A lysine on a loop of the target, a DUF427 domain-containing protein, sits among three tyrosines and a leucine of the starting nanobody. All structures here are modeled, and the effects on binding are computed estimates, untested by experiment.

Target: MPTATAKVNGKVIASTNDYQTVEGNIYFPPSSLDQSVLSLSNTHSTCPWKGKASYYTITADKTTLKDAAWYYPEPKEKAARIKDHVAFCEWLPSGKLNED

Starting binder: EVQLVESGGGVVQPGGSLRLSCAASGFTGSSSIAYWYRQAAGIERELIAYISNKEKIYYVDSVKGRFTISRDNSENTMYLQMNSLRAEDTGLYYCARVESRGDGESGIIVIELHWGQGTLVTVSS

Predicted complex (target, then binder):
Amino acid sequence: MPTATAKVNGKVIASTNDYQTVEGNIYFPPSSLDQSVLSLSNTHSTCPWKGKASYYTITADKTTLKDAAWYYPEPKEKAARIKDHVAFCEWLPSGKLNED
Amino acid sequence: EVQLVESGGGVVQPGGSLRLSCAASGFTGSSSIAYWYRQAAGIERELIAYISNKEKIYYVDSVKGRFTISRDNSENTMYLQMNSLRAEDTGLYYCARVESRGDGESGIIVIELHWGQGTLVTVSS
């Protein structure tokens, strides 16, 4: 099984061979995360078929990347397989993730 | 190679306005989150705003209502319109972009923060 690894500024913040892929994004199980670099944000967004996303801020080496990671704590039925899984970077959906 | 080039800094009187630009090139992965930071002398660099897509924008309280972040997707350029400038807005302003890319085979994702060189803003009272 291939391994998915997420790094920020050279630091590994997640690594797993048990990930999900949705719309080109890799979703990391919560057990694979370095929780020490994540803090919960008050930012939310809504995808019509995945549900409401919550966001994390990543802090690594004194750098704060606000809202650079997201997850679905209560996903809709079609997205149940990514419940609490974390995707990184860039896409704050307005009902879609990038390039759906 | 990713390059970020800030421009538009300068000296302005209190109450004045400046428009900063950040031109980006060389991305090989996806890059949707763009940040503006500023750094005053003797202080750590602070986040002041980000734009992630057309619908999500964030400002820290100290600039909210005075600063407007925007981007031109066709030019791969981000802007910060700064109005009602105050002496405490003086500092070196950096843009930063997060790149998410695959780095070789099988699921390796690299999240890399790229910085510009900074553009100096001086609000002279």

Numbering runs sequentially along each chain, not by an antibody scheme. That lysine is target Lys66, and around it lie binder Tyr35, Leu47, Tyr50 and Tyr58. The binder's CDR3 supplies a second attachment, pairing backbone to backbone with the target strand that carries Thr5 and Lys7.

## Step 1: Positions 56 and 107

Swapped into the starting binder, Lys56→Arg and Gly107→Val boost predicted binding. Position 56 trades a hydrogen bond to the target's His44 backbone for contact with Tyr55 and a salt bridge to Glu99. Val107 keeps the strand pairing and lays a nonpolar side chain against target Ala4 and Ile26, where glycine had none to offer. Either could explain the gain, and this variant becomes the incumbent.

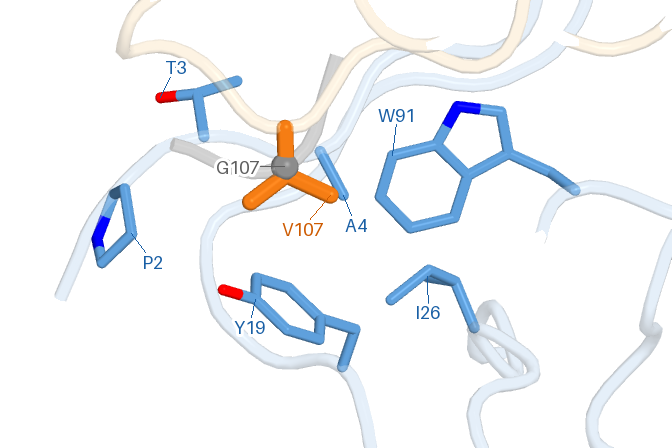
Gly107→Val near target Ala4 and Ile26, with the old side chain gray, the new one orange and target residues blue. Only one of the repeated predictions is pictured each time, with dashes for its possible hydrogen bonds; the text follows the consensus of the predictions, so the two can differ.

## Step 2: Positions 32 and 113

The binder is modified through Ser32→Tyr and Leu113→Val, and its predicted affinity rises. The serine only grazed the target, whereas the tyrosine ring rests on its Trp70 and Cys89, plausibly burying more surface. Val113 keeps target Leu65 and exchanges Thr63 for Asn9. Both swaps carry forward.

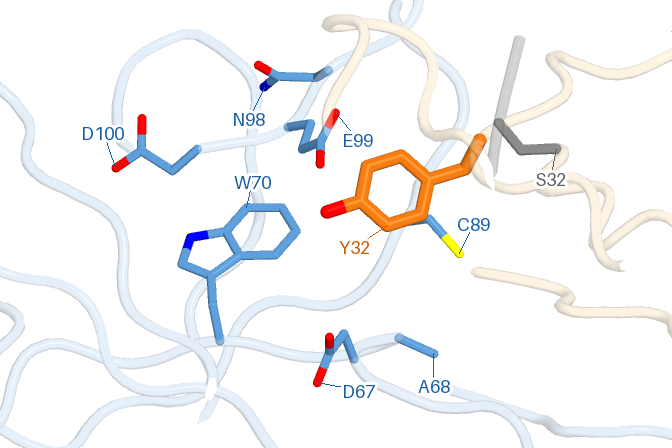
Ser32→Tyr beside target Trp70 and Cys89.

## Step 3: Positions 50, 54, 100 and 111

Together, Tyr50→His, Lys54→His, Ser100→Leu and Ile111→Tyr are predicted to be highly detrimental. His50 preserves the old contacts, while His54 moves from target Glu99 to Glu90 and Trp91. Leu100 loses the serine's hydrogen bonds to the target backbone at residues 89–91. Tyr111 reaches target Ile58, but the binder shifts, perhaps to accommodate the ring. The incumbent stays.

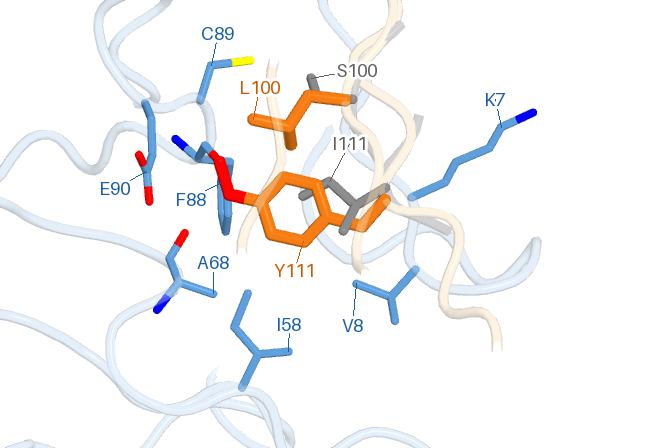
Ile111→Tyr and Ser100→Leu with target Val8, Ile58, Phe88 and Cys89.

## Step 4: Positions 54, 100, 101 and 108

With Lys54→Arg, Ser100→Ala, Arg101→Thr and Ile108→Thr, the complex is expected to be about as stable as before. Ala100 gives up the serine's hydrogen bonds but fits against target Cys89 and Trp91, and the backbone of binder Thr101 bonds to that tryptophan, possibly compensating. Positions 54 and 108 change little. None of the swaps is kept.

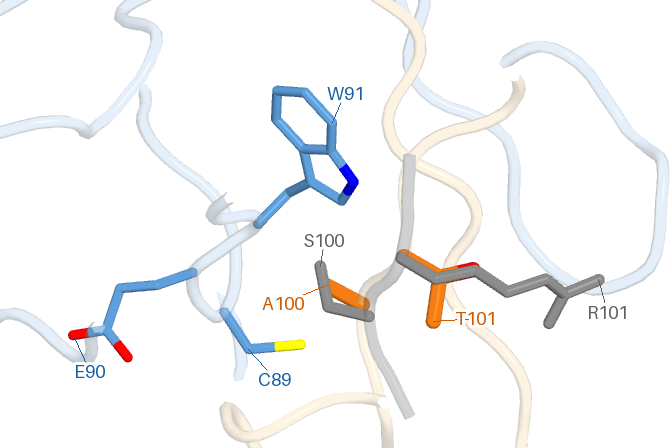
Ser100→Ala and Arg101→Thr beside target Cys89, Glu90 and Trp91.

## Step 5: Positions 58 and 112

The modeled grip of the Tyr58→Asp, Glu112→Leu variant loosens. Asp58 replaces ring packing on target Lys66 with a salt bridge, but also lies near target Asp67, so repulsion may offset the attraction. Position 112 remains peripheral, and the incumbent stands.

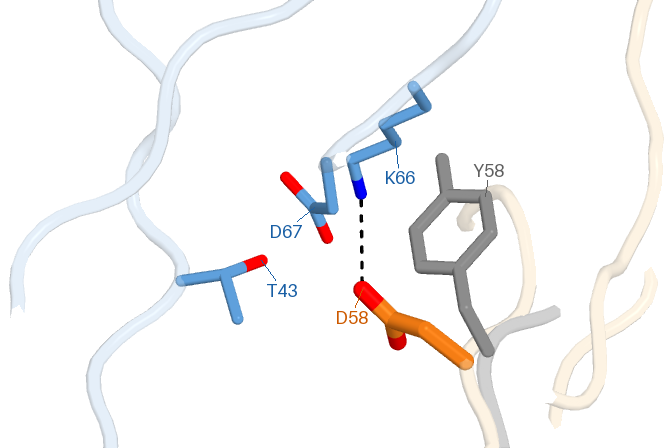
Tyr58→Asp near target Lys66 and Asp67.

## Step 6: Positions 31, 33, 50 and 56

One would expect the variant with Ser31→Ala, Ile33→Gly, Tyr50→Arg and Arg56→Gly to bind far more weakly than the incumbent. Arg50 forms a salt bridge with target Asp67, but neither glycine holds a contact, so position 56 releases target Tyr55 and Glu99. The binder shifts, and its Tyr35 stops packing against target Lys66. The new charge pair apparently cannot repay these losses.

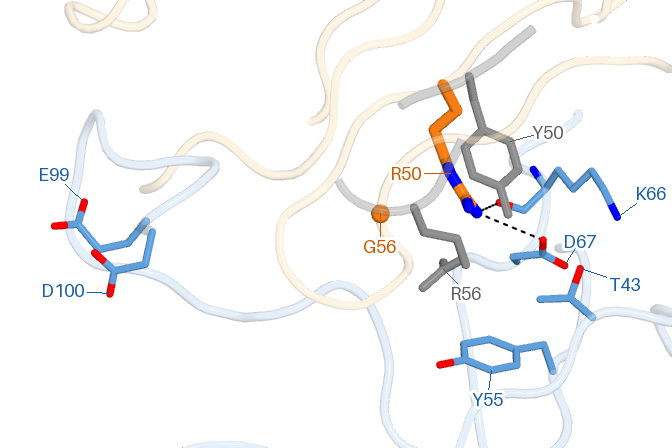
Tyr50→Arg and Arg56→Gly with target Tyr55, Lys66, Asp67 and Glu99.

## Step 7: Positions 100 and 111

Swapped into the incumbent, Ser100→Asp and Ile111→Tyr severely impair predicted binding. The binder cannot be placed reliably, so there are no new contacts to interpret. An acid near target Glu90 and a bulky ring near target Val8 and Phe88 are both suspects.

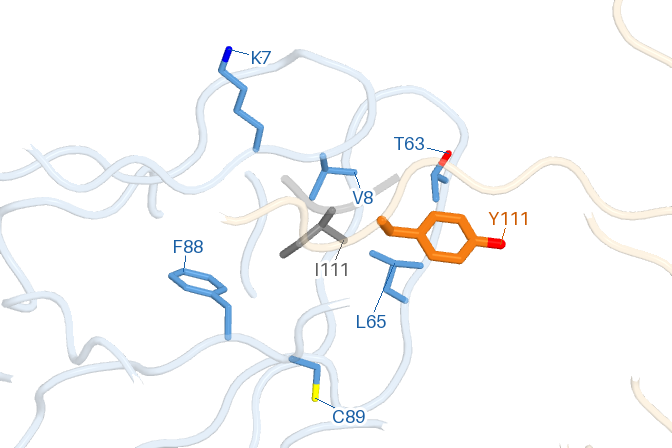
Ile111→Tyr with target Val8, Leu65 and Phe88.

## Step 8: Positions 58 and 100

The binder takes on Tyr58→Asn and Ser100→Gly, and its computed affinity falls. Asn58 only brushes target Lys66, and Gly100 loses the hydrogen bonds to target residues 89–91. Binder Ser52 and Asn53 pick up target Glu90, seemingly too little in return. The incumbent remains.

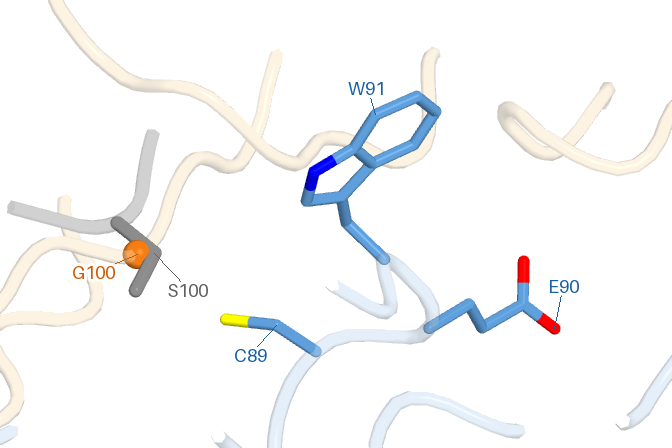
Ser100→Gly beside target Cys89, Glu90 and Trp91.

## Step 9: Positions 107 and 109

Applied to the incumbent, Val107→Lys and Ile109→Val are predicted to be roughly neutral. The binder shifts, yet both positions keep their strand pairing. Lys107 lies against target Ala4, Tyr19 and Ile26, its methylenes presumably standing in for valine, while Val109 still covers target Ala6, Ile26 and Phe28. Neither is adopted.

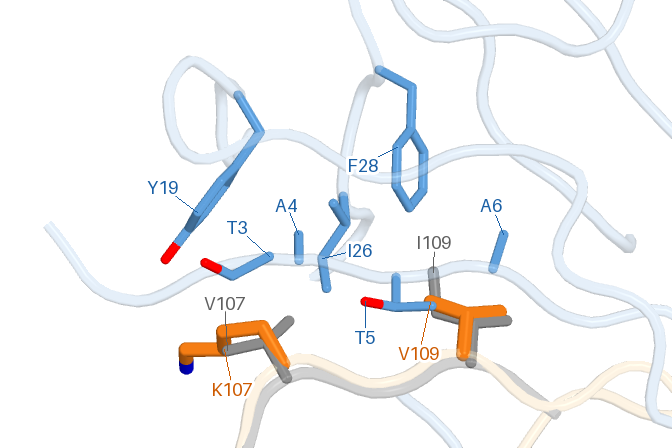
Ile109→Val and Val107→Lys with target Ala4, Ala6, Tyr19, Ile26 and Phe28.

## Step 10: Positions 32 and 58

If the binder acquires Tyr32→Val and Tyr58→Lys, the modeled complex becomes much less stable. Val32 keeps target Cys89 but no longer reaches Trp70. Lys58 leaves target Lys66 for Thr43, perhaps avoiding the like charge. Losing two aromatic contacts at once probably explains the drop.

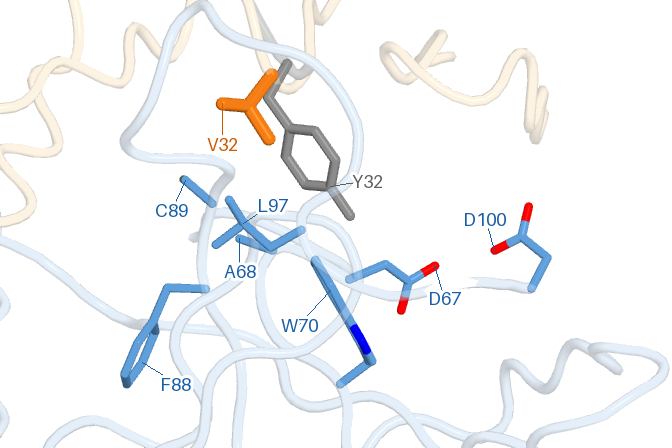
Tyr32→Val near target Trp70 and Cys89.

## Step 11: Positions 32, 50, 100 and 102

With Tyr32→Pro, Tyr50→Ile, Ser100→Thr and Gly102→Tyr, the predicted grip loosens sharply. Pro32 abandons target Trp70, Ile50 cannot supply the hydrogen bond to target Asp67, and Thr100 fails to reproduce the serine's bonds. Thr100 and Tyr102 both meet target Trp91, apparently a poor exchange. The incumbent holds.

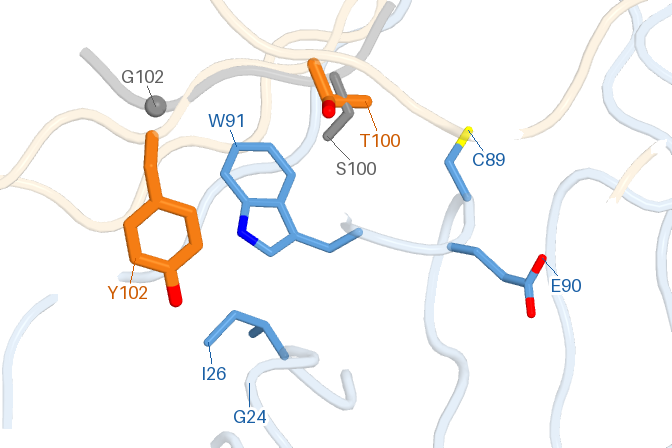
Ser100→Thr and Gly102→Tyr near target Glu90 and Trp91.

## Step 12: Positions 30, 50, 56 and 108

One would expect Ser30→Lys, Tyr50→Glu, Arg56→Gly and Ile108→Pro to weaken binding. Glu50 puts a negative charge beside target Asp67, where tyrosine made a hydrogen bond, and Gly56 forfeits the arginine's contacts. The binder also shifts. Positions 30 and 108 hardly engage the target and seem less likely culprits. Nothing carries forward.

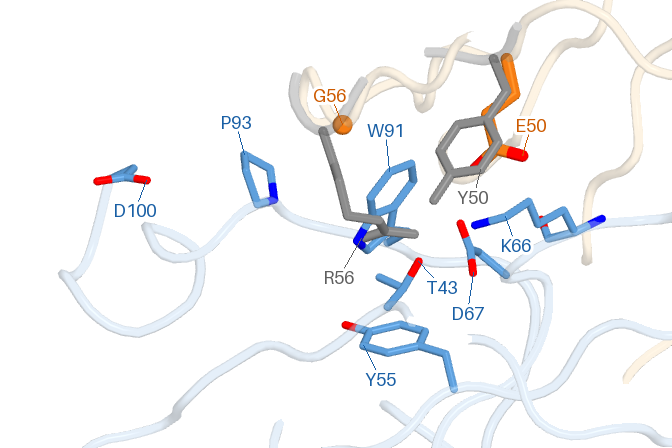
Tyr50→Glu and Arg56→Gly with target Tyr55, Lys66 and Asp67.

## Step 13: Positions 31 and 50

Introduced into the incumbent, Ser31→Glu and Tyr50→Ile greatly impair predicted binding. Ile50 again keeps target Lys66 but loses Asp67, and in the shifted complex binder Arg56 drops its hydrogen bond to target Tyr55. Glu31 only skims target Glu90, though their like charges could contribute.

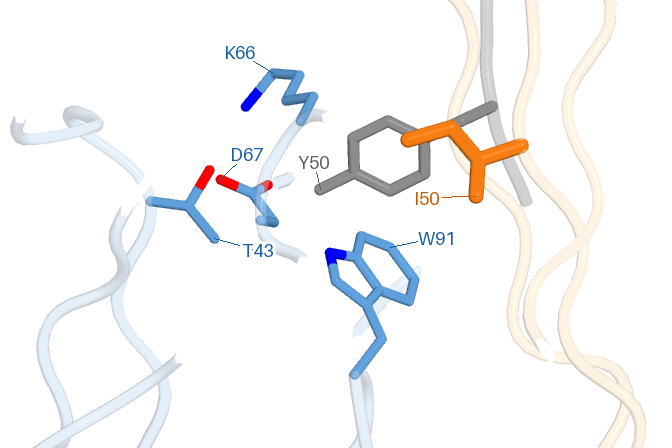
Tyr50→Ile beside target Lys66 and Asp67.

## Step 14: Positions 53 and 111

The binder is altered through Asn53→Ser and Ile111→Leu, and its predicted affinity rises. Leu111 retains the strand pairing and the packing against target Val8 and Phe88. Ser53 lets go of target Leu97, while binder Ser31 and Ser52 gain hydrogen bonds to target Glu90. Other bonds disappear, so the contacts do not clearly explain the gain. Both swaps join the incumbent.

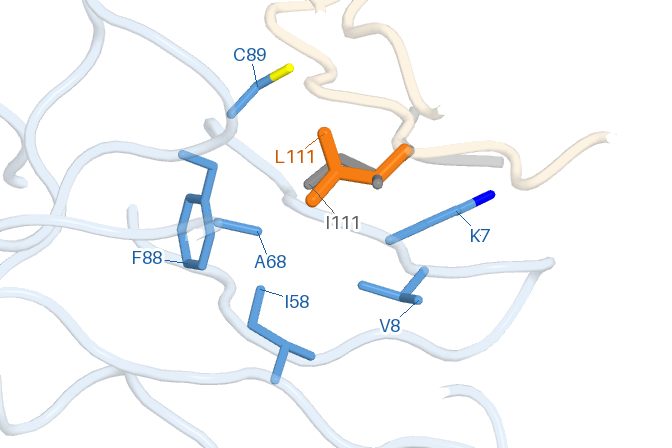
Ile111→Leu with target Val8, Phe88 and Cys89.

## Step 15: Positions 98, 102, 104 and 106

As a group, Val98→Leu, Gly102→Ile, Gly104→Tyr and Ser106→Glu are predicted to be beneficial. Position 104 previously had no stable contact, but its tyrosine now covers target Gly24 and Ile26 and hydrogen-bonds to the Gly24 backbone. Leu98 moves from target Leu65 to Cys89, while Ile102 and Glu106 make only glancing contact. The tyrosine is a plausible contributor, though never tested alone. All four are kept.

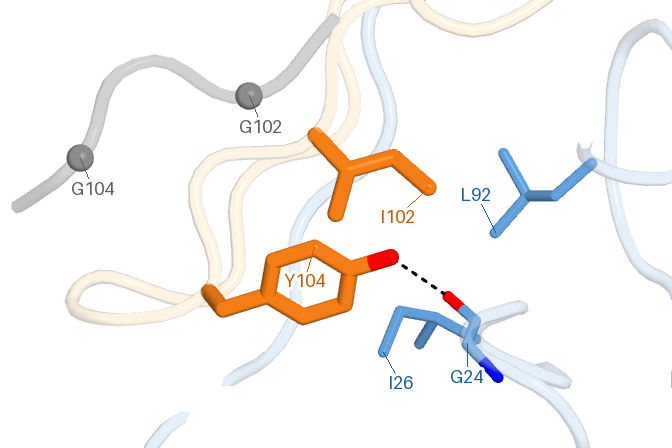
Gly104→Tyr and Gly102→Ile near target Gly24, Ile26 and Leu92, with the old binder laid onto the new pose.

## Step 16: Positions 56, 98, 111 and 112

Given Arg56→Gln, Leu98→Phe, Leu111→Tyr and Glu112→Asp, the complex is expected to be far less stable. Gln56 loses the arginine's hold on target Tyr55, Asp67 and Glu90, while Asp112 stays marginal. Both new rings find additional neighbors, but the binder shifts, pulling its Ile33 off target Ala68 and Cys89 and its Tyr35 off target Leu65. The added bulk may be prying established contacts apart, and the swaps are discarded.

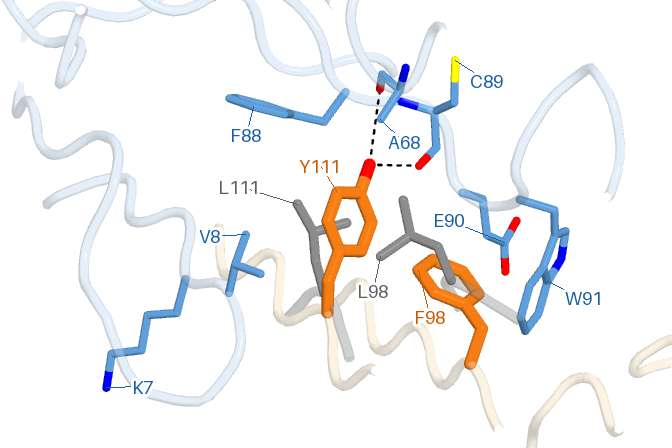
Leu111→Tyr and Leu98→Phe with target Val8, Ala68, Phe88 and Cys89.

## What the target wants

The best design is the incumbent from step 15, which also carries the swaps of steps 1, 2 and 14. It is predicted to bind far better than the starting nanobody.

Final binder: EVQLVESGGGVVQPGGSLRLSCAASGFTGSSYIAYWYRQAAGIERELIAYISSKERIYYVDSVKGRFTISRDNSENTMYLQMNSLRAEDTGLYYCARLESRIDYEEVIIVLEVHWGQGTLVTVSS

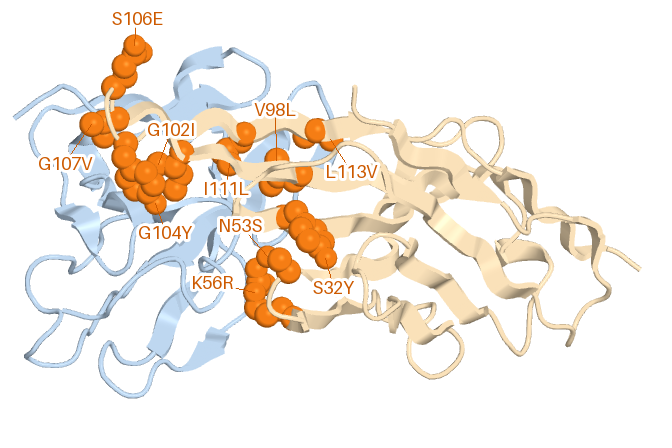
The whole final complex, with the target pale blue, the binder pale orange and side chains that differ from the start as orange spheres.

The predictions favor a CDR3 that pairs with the target's backbone from Thr5 to Asn9 and presents aliphatic side chains at binder positions 107, 109, 111 and 113. Lys107 with Val109 is tolerated. Position 111 suits leucine or isoleucine, whereas every variant with tyrosine there fares far worse, although always alongside other swaps.

Around target Lys66 and Asp67, they favor keeping binder Tyr35, Tyr50 and Tyr58, whose rings pack against the lysine, with Tyr50 also bonding to the aspartate. Variants that replace a ring here with a charged side chain lose ground even when a salt bridge forms. The favored designs also carry Arg56, which reaches target Tyr55 and a nearby glutamate, and tyrosines at 32 and 104, each introduced in a favorable group. Binder position 100 appears to suit serine or alanine. The changes to avoid, on these predictions, are stripping away the aromatic contacts or Arg56, placing an acid beside target Asp67, and adding bulk against target Val8 and Phe88.